A proline wedged between a cysteine and a threonine marked one side of this site, which was otherwise rich in aspartates and glutamates. The target was a DUF551 domain-containing protein from Enterobacteriaceae, and the binder was a 93-residue minibinder that met it mainly through helices 4 and 5. All structures and outcomes here were predicted by computation, and none was measured in a laboratory.

Target sequence: MSETSTSSPGTPAGWISCSDAVPAEYCDVILLDDLGNVFPGSWDKVFCPTRGGNKMAFVDKDGVEVESSTHWMPLPEPPQEVNQ

Starting binder: SARDARIIARAIREVDRVLTDEIRRALREELPDVFEEWERLKREGGSFKELLKVVNIIKYILEDNGFPEEVVEAIRAINREIMQLKLRAKAAG

Co-folded model of the target and the binder:
């Protein structure tokens, strides 16, 4: 149980370690990789021949698995200035 | 773009250098459609998305078939590099 090693130096509050938790299925998130890149992605299905066809993984906007993801963050609510 | 095509061609050659005859045979036997797609990428090139999806499948095959960690790590490193180049190409816009 890895668990309480969540002291990520320099990581702002709100980042969640990929090893601690995963988002809801098909949820859009912000991803952080191990080189410090921050980019949009989601928790989505990818083809995995060794798991009976599909598994859930972190992917970028094109559906490409980002194995180097270390943390994720929920998308913030948009400001009220946008049309509904 | 022409720059992206050159990057992709180089990445394909790097992956191909890791794929021994033993690995290619296993891929062809287990996932012939994926093997055919890899052969097409070598011949024609493709997009970052197309390349990454195939290389990711190759990685899973290597992990599950107990290939030496050195080979698995080589594929992981190349996959990561291609992904970084994809992310940078998108950011550069």
């Amino acid at each position: 149980m890895s668990e309480t090693s969540t002291s990520s130096p320099g990581t702002p509050a709100g980042w969640i370690s990929c090893s601690d938790a995963v988002p809801a299925e098909y949820c859009d998130v912000i991803l952080l990789d191990d080189l410090g890149n921050v980019f949009p992605g989601s928790w989505d299905k990818v083809f995995c021949p060794t798991r009976g066809g599909n598994k859930m993984a972190f992917v970028d906007k094109d559906g490409v698995e980002v194995e180097s993801s270390t943390h994720w963050m929920p998308l913030p609510e948009p400001p009220q200035e946008v049309n509904q | 773009s022409a720059r992206d095509a050159r990057i992709i061609a180089r990445a394909i050659r790097e992956v191909d250098r890791v794929l021994t005859d033993e690995i290619r045979r296993a891929l062809r036997e287990e996932l012939p459609d994926v093997f055919e797609e890899w052969e097409r990428l070598k011949r024609e090139g493709g997009s970052f998305k197309e390349l990454l999806k195939v290389v990711n499948i190759i990685k899973y095959i290597l992990e599950d078939n107990g290939f030496p960690e050195e080979v698995v790590e080589a594929i992981r490193a190349i996959n990561r590099e291609i992904m970084q180049l994809k992310l940078r190409a998108k950011a550069a816009g």

Each mutant was built from the incumbent, the best design up to that point, and compared with it. Every swap was in the binder.

## Lysines 49 and 86, arginine 80

The first mutant combined Lys49→Leu, Arg80→Asn and Lys86→Tyr. Lys49 had rested against the target's Asp62 and Val64, while Arg80 formed a salt bridge with target Asp34, and Lys86 with target Asp60 and Asp62. The mutant ranked far lower. It had no reliable binding pose, perhaps because so much positive charge had been removed opposite acidic loops.

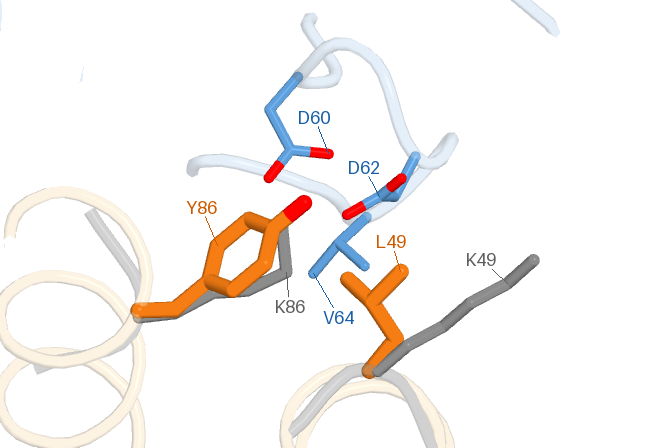
Lys86→Tyr and Lys49→Leu on the incumbent's pose, with old side chains gray, new ones orange and target Asp60, Asp62 and Val64 blue. Dashes in these pictures mark polar contacts in a single prediction; some don't hold up in repeat predictions, and the text doesn't count them.

## Larger aromatics on helix 4

Ile57→Tyr replaced a residue lying against target Phe47 and Pro49. Tyr60→Trp replaced one that touched target Cys48 and hydrogen-bonded to target Lys55 and Glu65. Predicted affinity fell sharply. The complex could not be modelled with confidence; tryptophan lacks tyrosine's hydroxyl, and the larger rings may have crowded the target's proline loop.

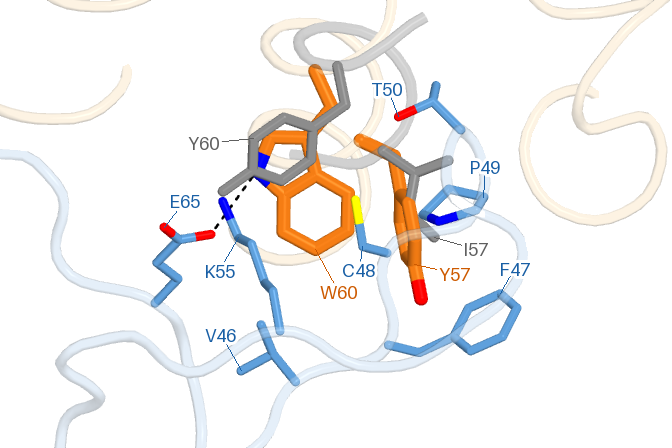
Tyr60→Trp and Ile57→Tyr near target Phe47, Pro49, Lys55 and Glu65.

## Positions 31, 64 and 76

Leu31→Val, Asp64→Leu and Arg76→Phe came together. Leu31, in a binder loop, had touched target Pro49, Asp64 lay against target Thr50, and Arg76 only grazed target Glu67. The predicted effect was strongly negative. No dependable pose emerged, though greasy side chains were plausibly poor partners for a threonine hydroxyl and a carboxylate.

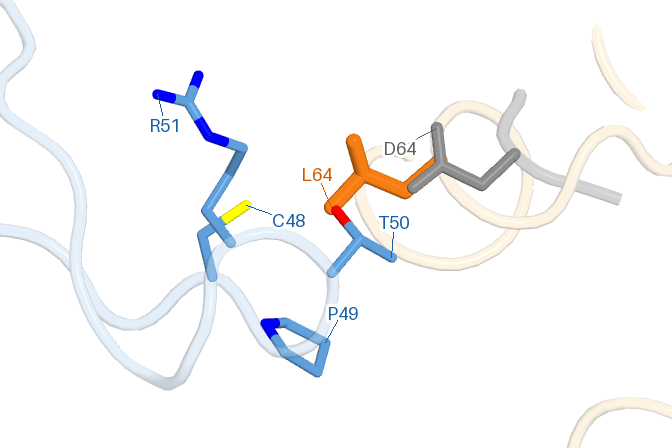
Asp64→Leu on the incumbent's pose, beside target Pro49, Thr50 and Arg51.

## Two leucines and an arginine

This mutant carried Leu52→Ala, Arg80→Val and Leu87→Phe. The leucines had covered target Val64 and Phe39, respectively, and Arg80 lay along target Leu35 and Ser68 as it reached for target Asp34. It ranked well below the incumbent. Its placement was uncertain, but alanine offers less nonpolar surface and valine cannot form a salt bridge, so either might have contributed.

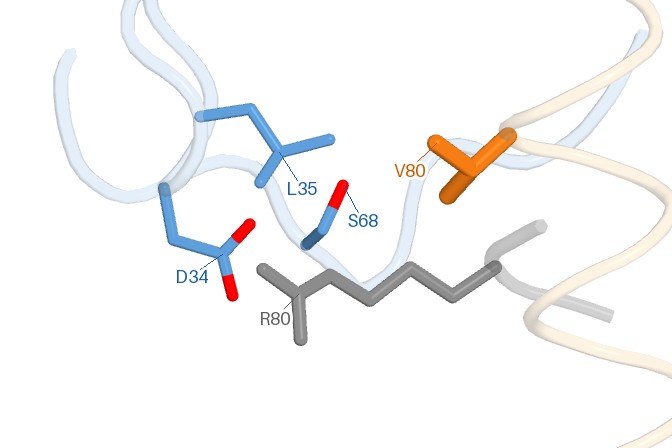
Arg80→Val with target Asp34, Leu35 and Ser68.

## Positions 76 and 86

Arg76→Trp changed the residue at the fringe of target Glu67, and Lys86→Arg changed the partner of target Asp60 and Asp62. Predicted affinity dropped steeply. There was no trustworthy pose to inspect. Since position 86 kept its charge, the cause could have been arginine's broader tip, the bulky neutral ring at 76, or both.

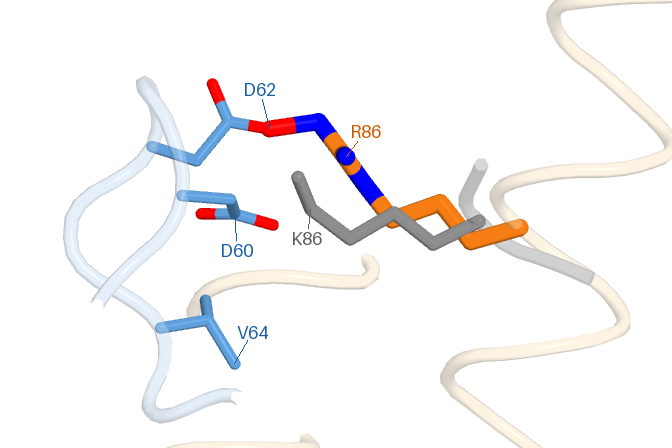
Lys86→Arg beside target Asp60, Asp62 and Val64.

## Glutamates on helix 5

Lys49→Met, Arg80→Glu and Lys86→Glu altered the binder's contact with target Asp62 and Val64, and its salt bridges to target Asp34, Asp60 and Asp62. The result ranked far lower. The prediction settled on no clear arrangement, and repulsion between the new glutamates and the target's aspartates was a likely reason.

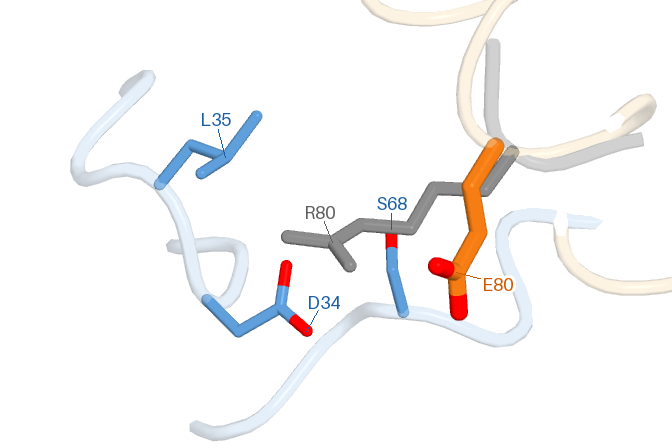
Arg80→Glu on the incumbent's pose, with target Asp34, Leu35 and Ser68.

## Positions 31, 52 and 86

Leu31→Tyr and Leu52→Gln replaced nonpolar contacts with target Pro49 and Val64, while Lys86→Ala removed the side chain spanning target Asp60 and Asp62. Together they had a large negative predicted effect. The binder could not be placed reliably. Alanine could reach neither aspartate, and glutamine probably suited the valine less well, but their shares could not be separated.

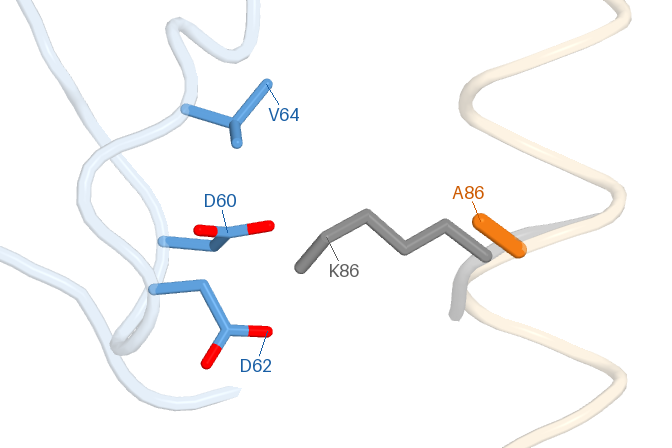
Lys86→Ala facing target Asp60, Asp62 and Val64.

## Positions 57, 59 and 90

Ile57→Val trimmed the residue against target Phe47 and Pro49. Lys59→His and Lys90→Tyr replaced the salt-bridge partners of target Glu67 and Asp62, respectively. This mutant ranked lower. Its pose was also doubtful; histidine is mostly uncharged at neutral pH and tyrosine is neutral, so weaker attraction to the acidic surface was one possible cause.

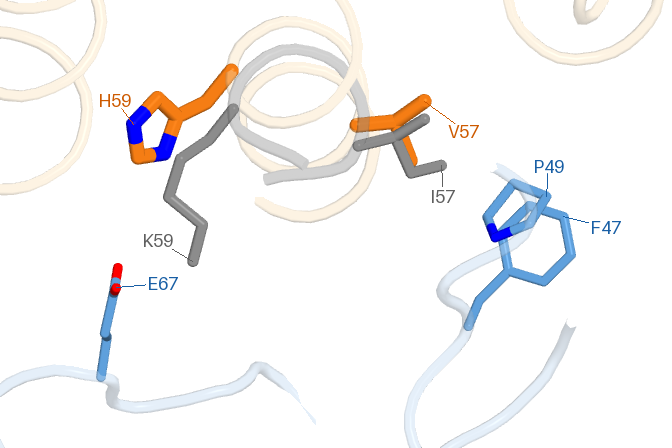
Ile57→Val and Lys59→His with target Phe47, Pro49 and Glu67.

## Along helix 4

Lys49→Tyr and Lys53→Glu changed residues touching target Val64, and Tyr60→Gln changed the one hydrogen-bonded to target Lys55 and Glu65. A large fall in predicted affinity followed. No convincing complex was obtained. Glutamine can hydrogen-bond but lacks the ring that lay against target Cys48, and the swaps also made the helix less positive beside an acidic loop.

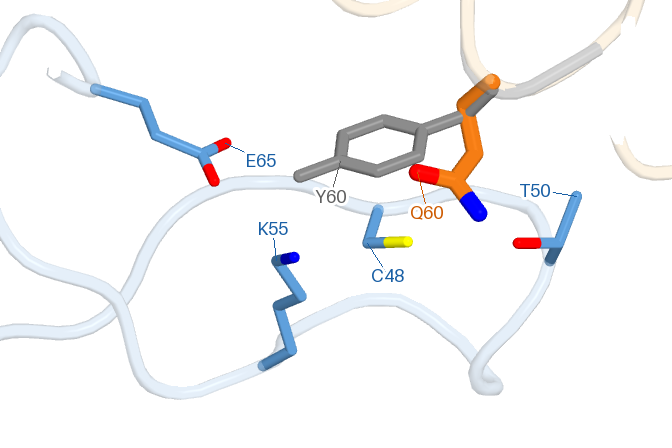
Tyr60→Gln on the incumbent's pose, among target Cys48, Thr50, Lys55 and Glu65.

## Positions 57, 86 and 87

Ile57→Lys, Lys86→Arg and Leu87→Ile altered the contacts with the target's Phe47 and Pro49, its Asp60 and Asp62, and its Phe39, respectively. The mutant ranked much lower. With the pose unresolved, a charge against the nonpolar patch was one suspect. Arginine at 86 had now appeared in two lower-ranked mutants, though never alone.

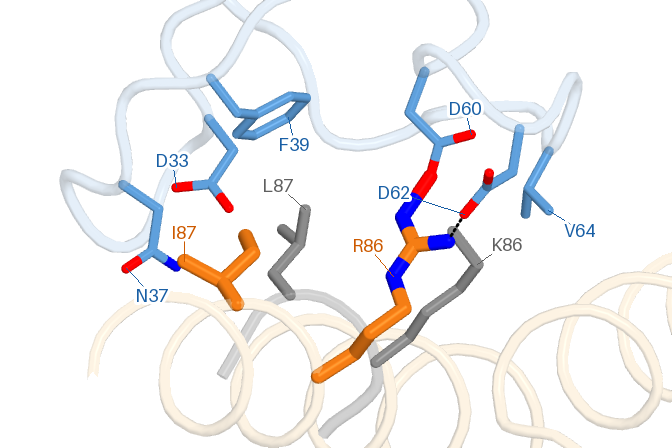
Lys86→Arg and Leu87→Ile near target Phe39, Asp60 and Asp62.

## Exchanging lysine and arginine

Lys59→Arg and Arg76→Lys left the net charge unchanged. Lys59 had formed a salt bridge with target Glu67, which Arg76 scarcely reached. Predicted affinity rose sharply, and this mutant became the incumbent.

Arg59 now paired with target Glu65 while still lying against Glu67, and Lys76 took over the salt bridge to Glu67. Giving each glutamate its own positive partner probably explained the gain, although neither swap was tried alone. Elsewhere, binder Asn56 moved its hydrogen bond from the side chain of target Glu65 to its backbone, and Lys49 bonded to the backbone of target Asp62. Binder Asp64 gained contact with target Arg51, while Met83 lost touch with target Val66.

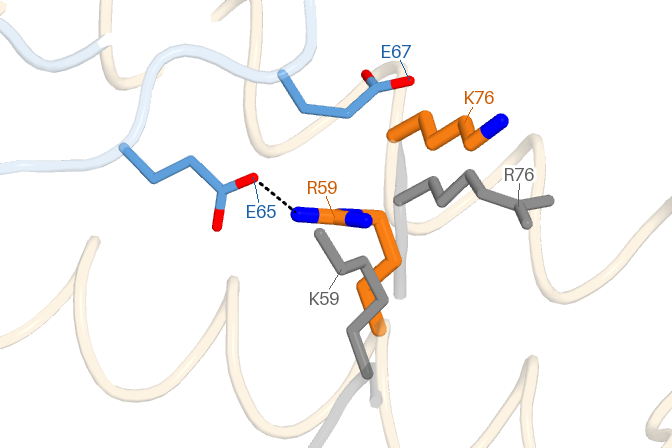
Lys59→Arg and Arg76→Lys with target Glu65 and Glu67.

## Valines and a methionine on helix 5

Val71→Asp and Val72→Ile changed residues with no lasting target contact, and Met83→Phe changed one lying against target Phe39 and Asp60. The mutant ranked higher, and all three swaps were carried forward. Phe83 kept those contacts and also reached target Val66, so its broad ring may have filled the space better. The other swaps still made no steady contact, but an indirect contribution could not be excluded.

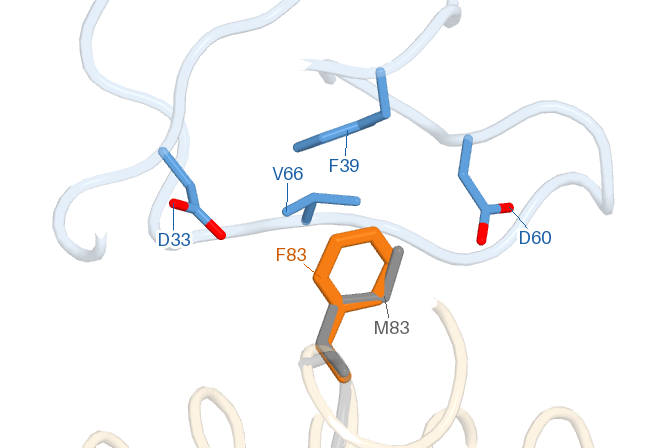
Met83→Phe among target Phe39, Asp60 and Val66.

## Positions 60, 64 and 80

The next swaps were Tyr60→Arg, Asp64→Asn and Arg80→Ala. In the incumbent, Tyr60 touched target Cys48, Arg51 and Lys55, Asp64 hydrogen-bonded to target Thr50 and paired with Arg51, and Arg80 paired with target Asp34. The predicted effect was heavily negative. No credible pose remained. Both salt bridges would have been forfeited, and the new arginine may have been repelled by the target's Arg51 and Lys55.

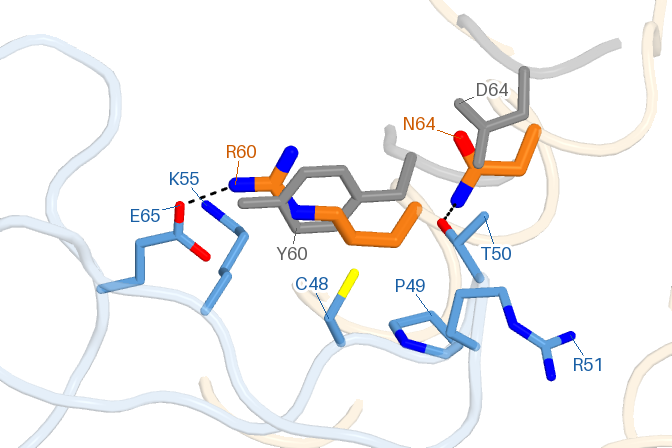
Tyr60→Arg and Asp64→Asn near target Thr50, Arg51, Lys55 and Glu65.

## Tyrosine 60 and lysine 76

Tyr60→Asp replaced the ring hydrogen-bonded to target Lys55 and Glu65, and Lys76→Trp replaced the partner of target Glu67. This pair ranked far below the incumbent. The binding geometry was left undefined. Aspartate was probably too short to do tyrosine's job, and, like the earlier aromatics at 76, tryptophan offered the glutamate no charge.

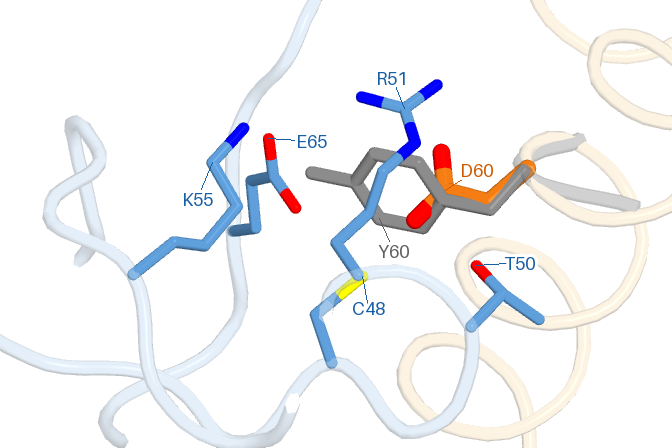
Tyr60→Asp on the incumbent's pose, with target Cys48, Arg51, Lys55 and Glu65.

## Arginine 80 and leucine 87

Arg80→Ser shortened the residue touching target Asp34, Leu35 and Ser68, while Leu87→Lys put a charge in place of the leucine against target Asn37 and Phe39. Predicted affinity fell a long way.

Here the contacts could be read. Ser80 hydrogen-bonded to target Asp34 but no longer touched Leu35 or Ser68. Lys87 kept the leucine's contacts and added a salt bridge to target Asp33, and binder Asn56 came to rest against target Glu65. These additions apparently could not make up for arginine's charge and reach, though lysine may have carried a cost of its own.

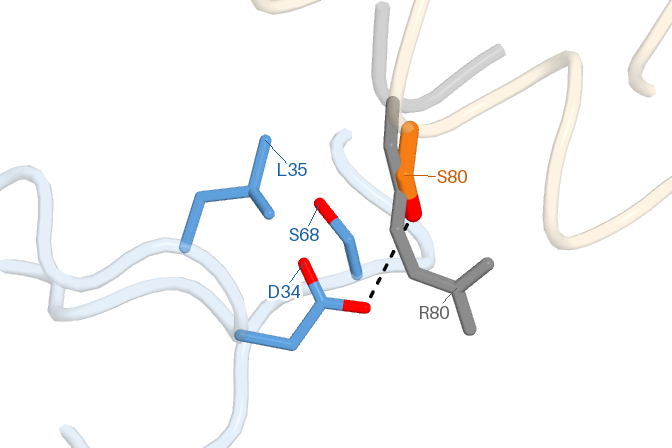
Arg80→Ser beside target Asp34, Leu35 and Ser68.

## Positions 64, 80 and 84

Asp64→Lys reversed the charge facing target Thr50 and Arg51, Arg80→Gln neutralized the partner of target Asp34, and Gln84→Asp changed a residue against target Leu35. The combination ranked much lower. It yielded no firm pose, possibly because like charges now met in two places: binder Lys64 near target Arg51, and binder Asp84 near target Asp33.

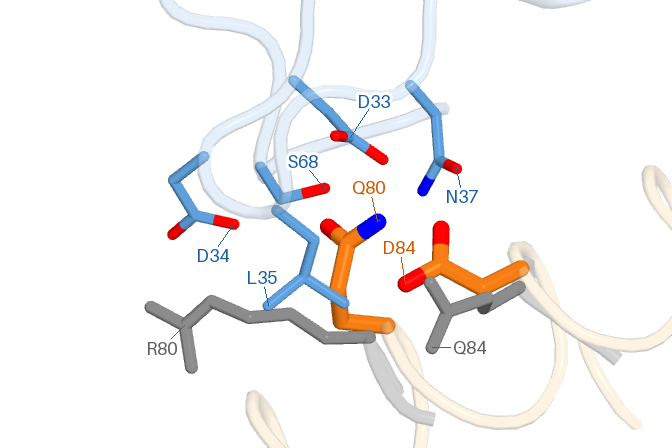
Arg80→Gln and Gln84→Asp on the incumbent's pose, near target Asp33, Asp34, Leu35 and Asn37.

## Helices 1, 3 and 5

Asp4→Asn, Val34→Tyr and Leu85→Glu all changed binder residues that had no steady contact with the target. The predicted effect was positive, and the mutant replaced the incumbent. Tyr34 just brushed target Phe47 and Pro49, binder Leu31 gained contact with target Thr50, and the other new residues stayed clear. Better coverage of the proline loop may have helped, but such small contact changes did not clearly explain the result.

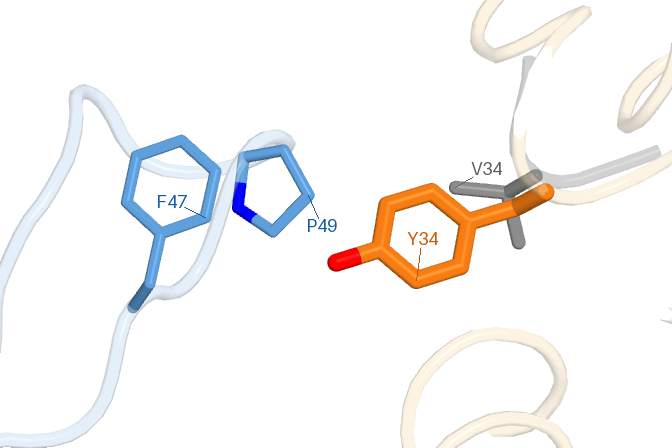
Val34→Tyr beside target Phe47 and Pro49.

## The resulting design and the site's preferences

The best design carried Asp4→Asn, Val34→Tyr, Lys59→Arg, Val71→Asp, Val72→Ile, Arg76→Lys, Met83→Phe and Leu85→Glu. It ranked far higher than the starting binder, and its interface was predicted with confidence.

Final binder: SARNARIIARAIREVDRVLTDEIRRALREELPDYFEEWERLKREGGSFKELLKVVNIIRYILEDNGFPEEDIEAIKAINREIFQEKLRAKAAG

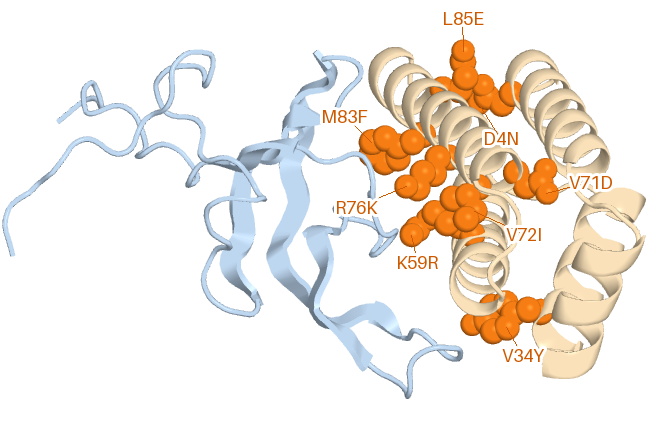
The whole final complex, with the target pale blue, the binder pale orange and side chains that differ from the start as orange spheres.

Because swaps always came in groups, the preferences at single positions remained inferences. The predictions favored a positive partner for each exposed acidic spot: binder Arg59 for target Glu65, Lys76 for Glu67, Arg80 for Asp34, and Lys86 for Asp60 and Asp62. Around the target's Arg51 the preference reversed, with binder Glu63 and Asp64 supplying negative charge. Binder Tyr60 combined ring packing with hydrogen bonds to target Lys55 and Glu65, while Asn56 and Gln84 bonded to the target's Glu65 backbone and to its Asn37, respectively.

Between these polar contacts, the predictions favored nonpolar cover: binder Leu31 and Ile57 on target Pro49, Leu52 on Val64, Phe83 across Phe39 and Val66, and Leu87 on Phe39. They disfavored every mutant that replaced binder Tyr60, Asp64, Arg80 or Lys86, as well as those that put an aromatic ring at 76 or set like charges face to face.